Side-chain swaps in a minibinder against a single-stranded DNA-binding protein

The target, single-stranded DNA-binding protein from Tetrasphaera: MTAKTTPKATLPLTEPAAAGSCNTVLLRGRVSAVEETRVMPSGDELRTLRLVVPRVPVKGRKATVDTIDIACWTAATRRIAGRLGPGDEVAVTGSLHRRFFKTPAGAASRYEVEAAEIRRVSAPPGE

The starting binder: GLSPEEQRQMEEELRLQDELERFYRENKDRLTRRERRRMRFYPLYSSARDTERALRKFKRRLR

Backbone model:
């Protein structure tokens, strides 16, 4: 069983993913911010959104969240992000990337998810 | 501490950023207003891919 199924079903890949690298992220959470599109030095366009993902509650411990930056480099993901706002619930698939950059205090790094697909999940039932 | 692989990634990405910043400093009078405006938020939102593409485009145009 090596076939991929789309769009709503995901089957395990039976061909060894271990024969190649894998970088896949699946997240579900609530949008906390959507940035305006920026034009980068190359002319490429970037839109960033921030996603709040609750951690699984643990008895006796305070509830916590992760806040995760989502980078939208494609026209499709930028368009969907442009229709989102704080409070919207979404599912994101993509890949995890670390980038390094200079600050006045020295080198710093940031992890972010590059979106391949974004879907609203707070839409009316049946969607 | 960074692992050797992390150190190598960091050094390459920062090297590209230094190269673009140096190029910009030395050539900004030859860039268009639009090109200069694109540098406004650099490197805060930079990526290595975008930096490399920008360098390639600028160098080709100013060759």
């Amino acid at each position: 069983m090596t076939a991929k199924t789309t769009p709503k079903a995901t089957l395990p890949l039976t061909e060894p993913a271990a024969a190649g690298s894998c970088n896949t992220v699946l997240l579900r959470g609530r949008v906390s911010a959507v940035e305006e599109t920026r034009v980068m030095p190359s002319g490429d366009e970037l839109r960033t959104l921030r996603l709040v993902v609750p951690r699984v509650p643990v008895k006796g411990r305070k509830a916590t969240v992760d806040t995760i930056d989502i980078a939208c480099w494609t026209a499709a993901t930028r368009r969907i992000a442009g229709r989102l706002g704080p409070g919207d619930e979404v599912a994101v698939t993509g890949s995890l990337h670390r980038r390094f950059f200079k600050t006045p205090a020295g080198a710093a790094s940031r992890y972010e998810v590059e979106a391949a697909e974004i879907r609203r999940v707070s839409a009316p039932p049946g969607e | 501490g960074l692992s050797p692989e992390e150190q190598r990634q960091m050094e390459e990405e920062l090297r590209l950023q230094d190269e673009l910043e140096r190029f910009y400093r030395e050539n900004k009078d030859r860039l268009t207003r639009r090109e200069r405006r694109r540098m406004r938020f650099y490197p805060l939102y930079s990526s290595a891919r975008d930096t490399e593409r920008a360098l390639r485009k600028f160098k080709r145009r100013l060759r």

The site spans target Arg38 to Asp44 and Arg98 to Thr103, along with Trp73, Ala107 and Glu114. The binder meets it with three helices and a loop. All structures and outcomes here are computed predictions, with no experiment behind them. Residues below belong to the binder unless marked as the target's.

Step 1. Problem: Glu21 forms a salt bridge with target Lys102, while Asp50 touches target Met40 and hydrogen-bonds to target Ser42. What does Glu21→Trp + Asp50→Glu do? Solution: Predicted affinity decreases, so the start remains the running best. Trp21 finds no steady partner, and Leu14 and Gln17 also lose contacts with target Lys102. Glu50 still bonds to the serine's side chain but no longer to its backbone. Either loss could be responsible.

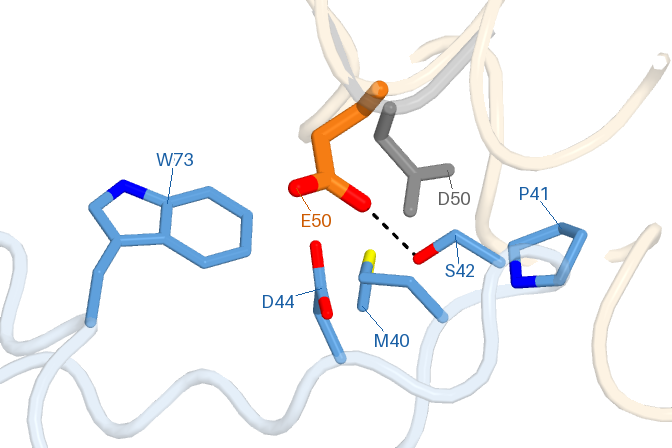
Asp50→Glu is shown with target Met40, Ser42, Asp44 and Trp73 (old side chain gray, new orange, target blue). In every panel, a dashed line is a polar contact in that particular model; some don't hold up in repeat predictions, and the text doesn't count them.

Step 2. Problem: Gln17 hydrogen-bonds to the backbone of target Phe100 and Lys102, and Leu44 grazes target Arg99. How does Gln17→Trp + Leu44→Asp fare? Solution: It ranks far worse and is dropped. No reliable pose emerges. A bulky indole probably cannot reproduce the amide's backbone bonds, though Asp44 may contribute.

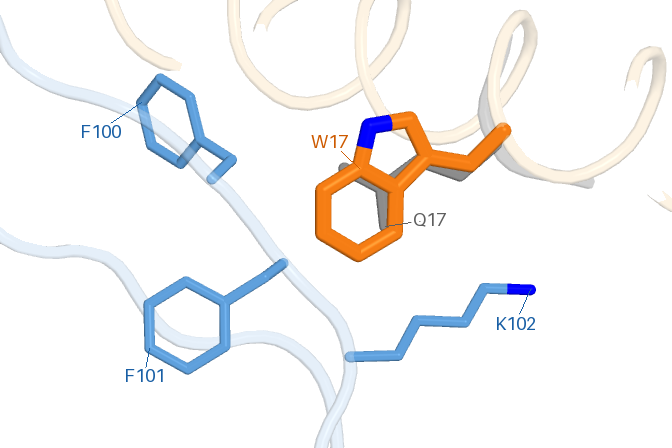
Gln17→Trp appears beside target Phe100, Phe101 and Lys102.

Step 3. Problem: Arg53, in helix 3, pairs with target Asp44. What follows from Arg53→Pro? Solution: Predicted affinity is essentially unchanged, and Arg53 stays. Proline only brushes target Ser42, while Leu20 gains contact with target Pro41 and Asp50 with target Trp73. The salt bridge seems dispensable, or these gains offset it.

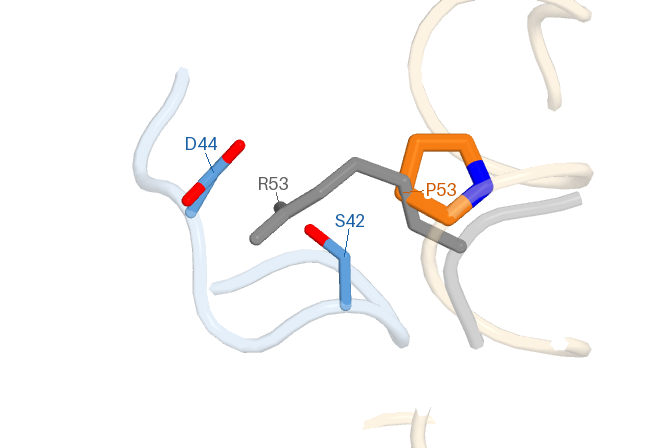
Arg53→Pro is drawn with target Ser42 and Asp44.

Step 4. Problem: In helix 1, Glu6 pairs with target Arg98, and Glu13 lies against target Phe100, bonding to its backbone. What comes of Glu6→Met + Glu13→Arg? Solution: The design ranks far worse and is discarded. Its placement is uncertain. Removing two acids and adding a positive charge near target Arg98 is plausibly unfavorable.

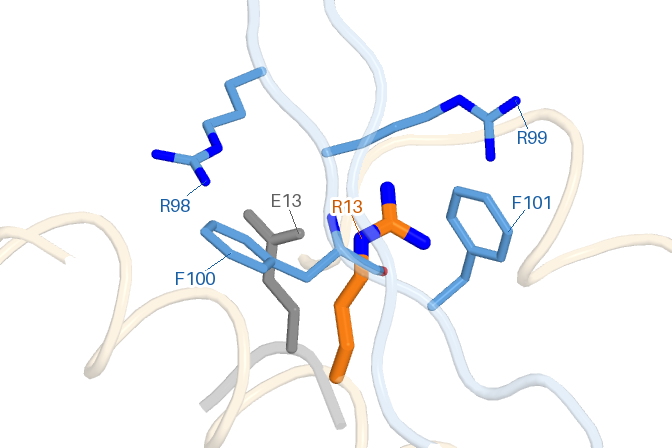
Glu13→Arg is overlaid on the earlier pose, with target Arg98 to Phe101.

Step 5. Problem: Met39, in helix 2, rests on target Pro41. How does Met39→Phe compare? Solution: Predicted affinity increases, making this the running best. Phe39 keeps the contact, and Leu20 joins it. An aromatic face likely suits the proline ring better than a flexible chain does.

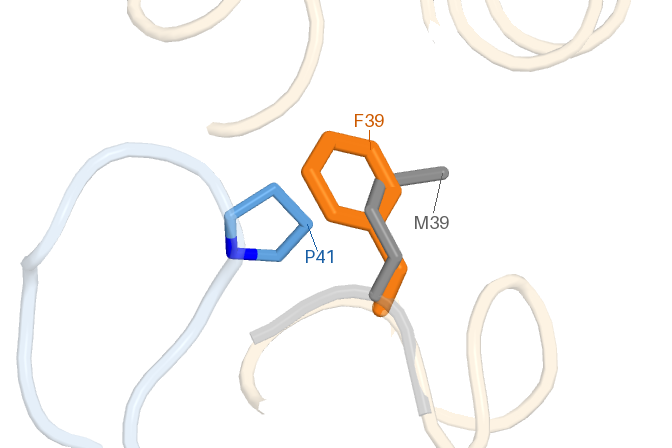
Met39→Phe is shown next to target Pro41.

Step 6. Problem: Arg34 has no steady target contact, and the backbone of loop residue Ser46 bonds to target Arg99. What does Arg34→Glu + Ser46→Ala do? Solution: It ranks better, and both swaps are carried forward. Glu34 likewise has no partner, and Ala46 keeps the backbone bond, so the contacts leave the gain unexplained.

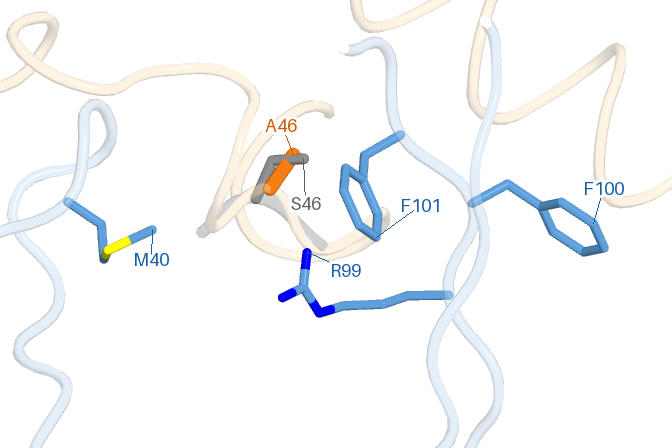
Ser46→Ala appears with target Met40, Arg99, Phe100 and Phe101.

Step 7. Problem: Tyr42 leans on target Pro41, and Asp50 hydrogen-bonds to target Ser42. What is the effect of Tyr42→Gly + Asp50→Leu? Solution: Predicted affinity decreases sharply, and neither is kept. Gly42 has no lasting contact, while Leu50 touches target Asp44 and Trp73 but cannot make the serine bonds. Lost packing, lost hydrogen bonds and a looser loop may all contribute.

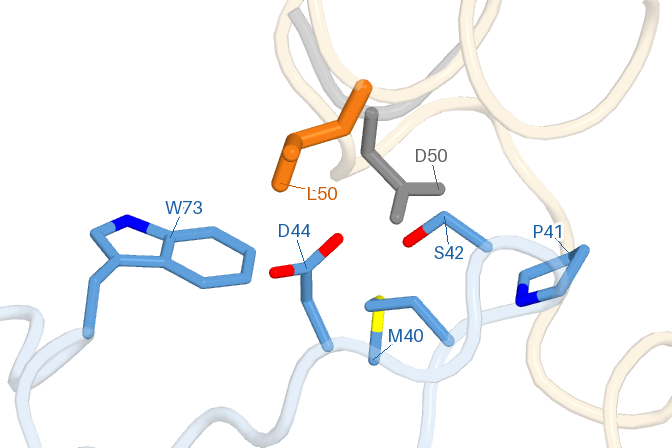
Asp50→Leu is drawn with target Met40, Ser42, Asp44 and Trp73.

Step 8. Problem: The binder's Arg38, in helix 2, lies along target Val39, Met40 and Pro41. Where does Arg38→Ala rank? Solution: It ranks worse, so arginine stays. Alanine still touches target Met40 and Pro41 but misses target Val39, and Gln17 and Leu20 lose contacts too. The long side chain probably serves as a packing surface that helps seat the binder.

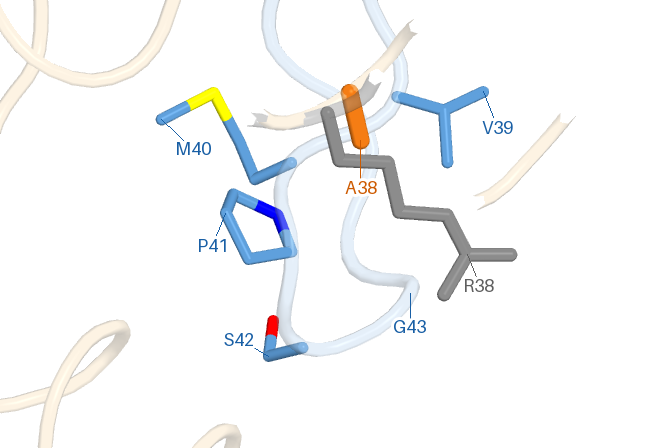
Arg38→Ala is shown alongside target Val39 to Gly43.

Step 9. Problem: Tyr42 sits against target Pro41, which Phe58 in helix 3 only skims. What happens with Tyr42→Gly + Phe58→Tyr? Solution: The pair ranks far worse and is set aside. Tyr58 gains a bond to the proline's backbone, but Gly42 leaves the proline and Tyr45 loses its bond to target Arg38. Together with step 7, this suggests that the Tyr42 ring matters, although neither step isolates it.

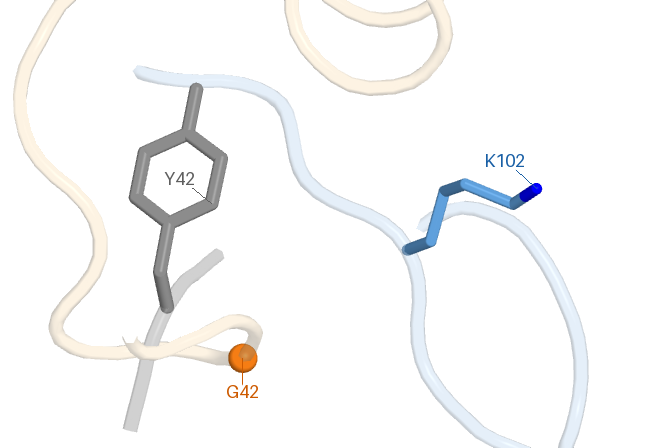
Tyr42→Gly appears with target Lys102, the old binder overlaid on the new pose.

Step 10. Problem: In the loop, Phe41 lightly touches target Arg38, and Ser47 rests on target Trp73. How does Phe41→Asn + Ser47→Asp fare? Solution: Predicted affinity increases, and both enter the running best. Their contacts are unchanged, but binder Arg38 gains a bond to the backbone of target Pro41. The loop may settle differently, or the acid may suit nearby target Arg99; neither swap can be credited alone.

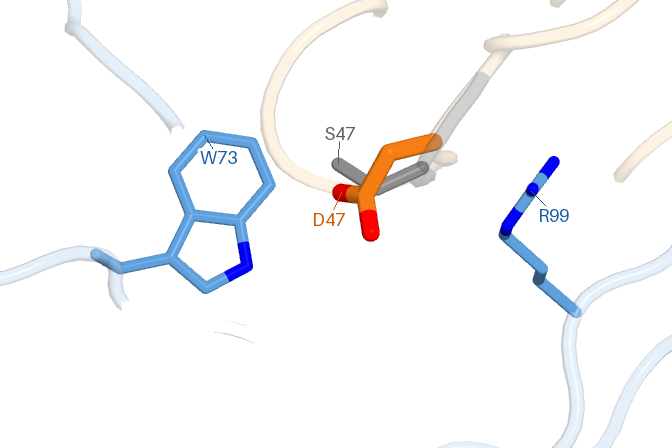
Ser47→Asp is drawn with target Trp73 and Arg99.

Step 11. Problem: Glu13 and Gln17 bond to the backbone of target Phe100 and Lys102, respectively. What results from Glu13→Asp + Gln17→Lys? Solution: Predicted affinity decreases greatly, and the running best stands. There is no dependable pose to inspect. Aspartate may be too short to reach, while lysine cannot accept a hydrogen bond and may repel target Lys102.

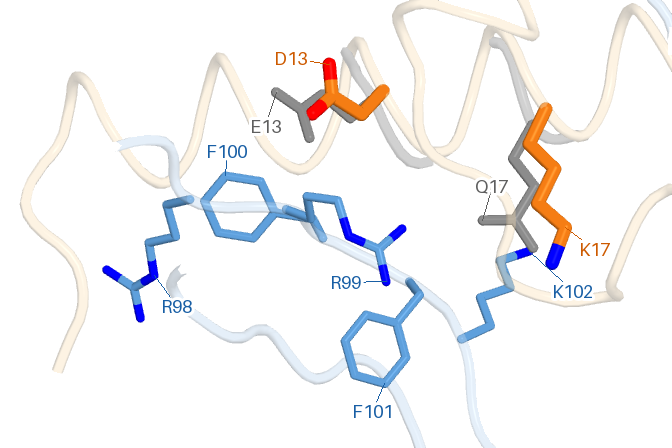
Glu13→Asp + Gln17→Lys is shown with target Arg98 to Lys102.

Step 12. Problem: Glu21 pairs with target Lys102, and Asn41 grazes target Arg38. What does Glu21→Gln + Asn41→Gln do? Solution: It ranks far worse and is dropped. Neither glutamine holds a steady contact, and Gln17 loses its bond to the backbone of target Lys102, as in step 1. Since glutamine nearly matches glutamate in size, the missing charge at 21 is the likelier cause.

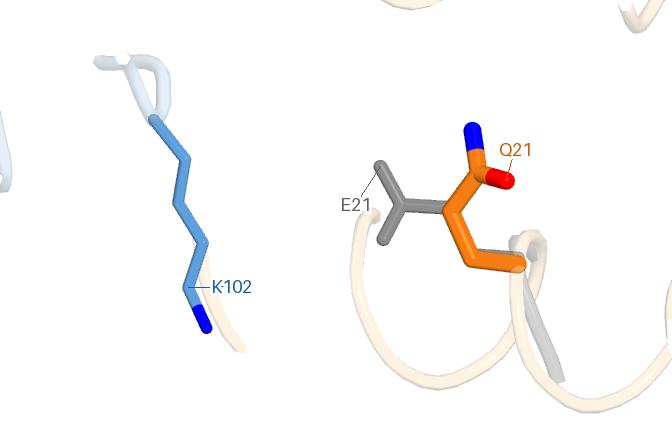
Glu21→Gln appears beside target Lys102.

Step 13. Problem: Glu13 bonds to the backbone of target Phe100, and Arg49 forms a salt bridge with target Glu114. How does Glu13→Arg + Arg49→Lys compare? Solution: It ranks far worse, and neither swap is retained. The complex cannot be modelled reliably. Arginine probably cannot replace glutamate as a hydrogen-bond acceptor, but Lys49 could also carry a cost.

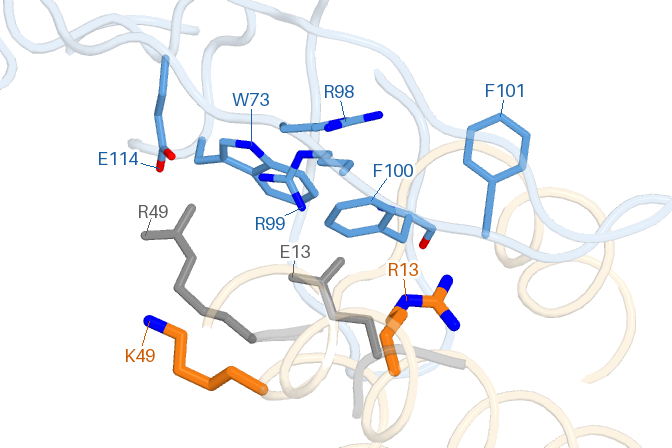
Glu13→Arg + Arg49→Lys is drawn with target Trp73, Arg98 to Phe101, and Glu114.

Step 14. Problem: Glu13 engages target Phe100, and Phe39 lies on target Pro41. What follows from Glu13→His + Phe39→Thr? Solution: Predicted affinity decreases steeply, and the pair is discarded. No trustworthy binding arrangement appears. Histidine may fail to mimic the carboxylate, and small threonine presumably offers the proline less surface.

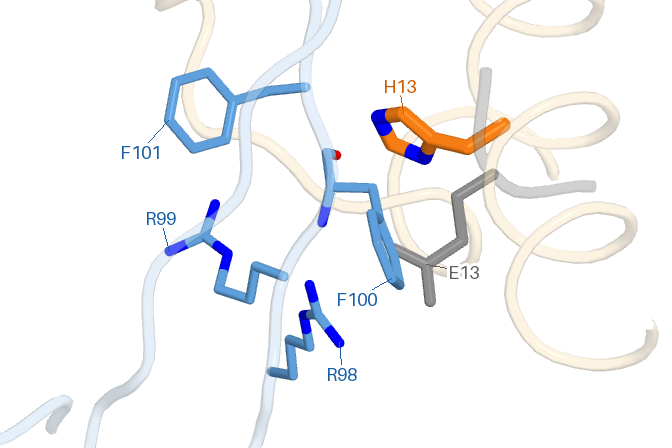
Glu13→His is shown with target Arg98 to Phe101.

Step 15. Problem: Asp47 touches target Trp73, and Arg49 pairs with target Glu114. Where does Asp47→Gly + Arg49→Lys rank? Solution: It ranks far worse, leaving the running best in place. Gly47 loses the tryptophan and merely brushes target Arg99, while Lys49 makes no steady contact despite its charge. Arginine's reach and forked tip may be needed, and glycine may loosen the loop.

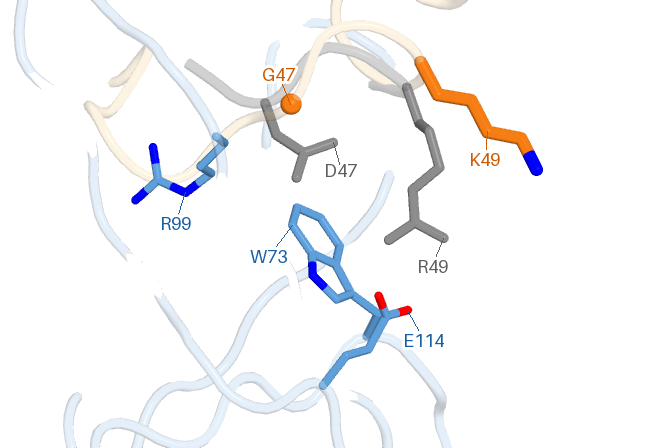
Asp47→Gly + Arg49→Lys appears with target Trp73, Arg99 and Glu114.

Step 16. Problem: Asp18 pairs with target Lys102. Asp50 touches target Met40 and Trp73 and bonds to target Ser42, close to the like charge of target Asp44. What does Asp18→Gln + Asp50→Asn do? Solution: Predicted affinity decreases greatly, and both acids stay. Gln18 scarcely reaches the lysine, and Asn50 keeps only target Met40. The lost salt bridge and hydrogen bonds apparently outweigh any relief from repulsion.

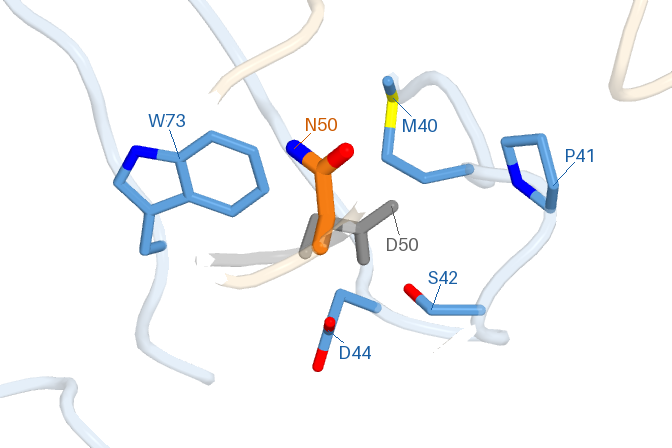
Asp50→Asn is drawn with target Met40, Ser42, Asp44 and Trp73.

The overall best is the design from step 10, carrying Arg34→Glu + Met39→Phe + Phe41→Asn + Ser46→Ala + Ser47→Asp. It ranks far better than the start, and its interface is predicted with confidence.

Its sequence: GLSPEEQRQMEEELRLQDELERFYRENKDRLTREERRRFRNYPLYADARDTERALRKFKRRLR

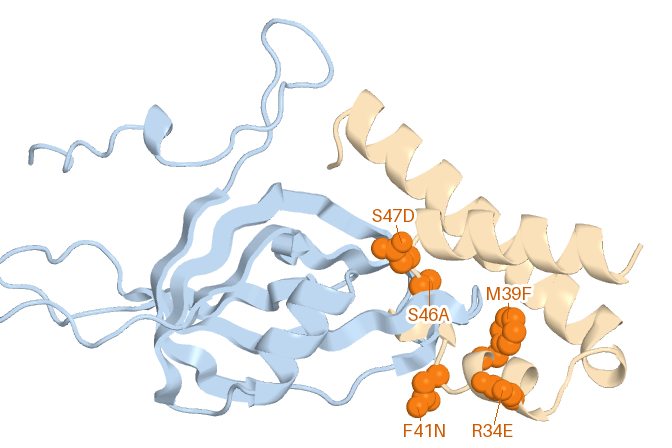
The final complex shows the target in pale blue, the binder in pale orange and the side chains changed from the start as orange spheres.

Along target Arg98 to Lys102, the predictions favor an acidic helix 1 that also bonds to the strand's backbone. Glu13 and Gln17 supply long polar side chains for those bonds, Met10 and Leu14 add nonpolar packing, and Glu6, Asp18 and Glu21 meet the positive charges.

Around target Pro41, they favor broad packing surfaces: long Arg38 and aromatic Phe39 and Tyr42, with Phe39 the only gain traced to a single swap. Further along, the preferred design places Asp47 on target Trp73, Arg49 against target Glu114 and Asp50 at target Ser42. Position 53 appears more tolerant.

The predictions argue against neutralizing the acids facing target Lys102, replacing Glu13, Gln17 or Asp50, trimming Arg38, and putting glycine at loop contacts. Most of this evidence comes from paired swaps, so individual roles remain inferences, but keeping only a side chain's charge or only its shape often seems insufficient.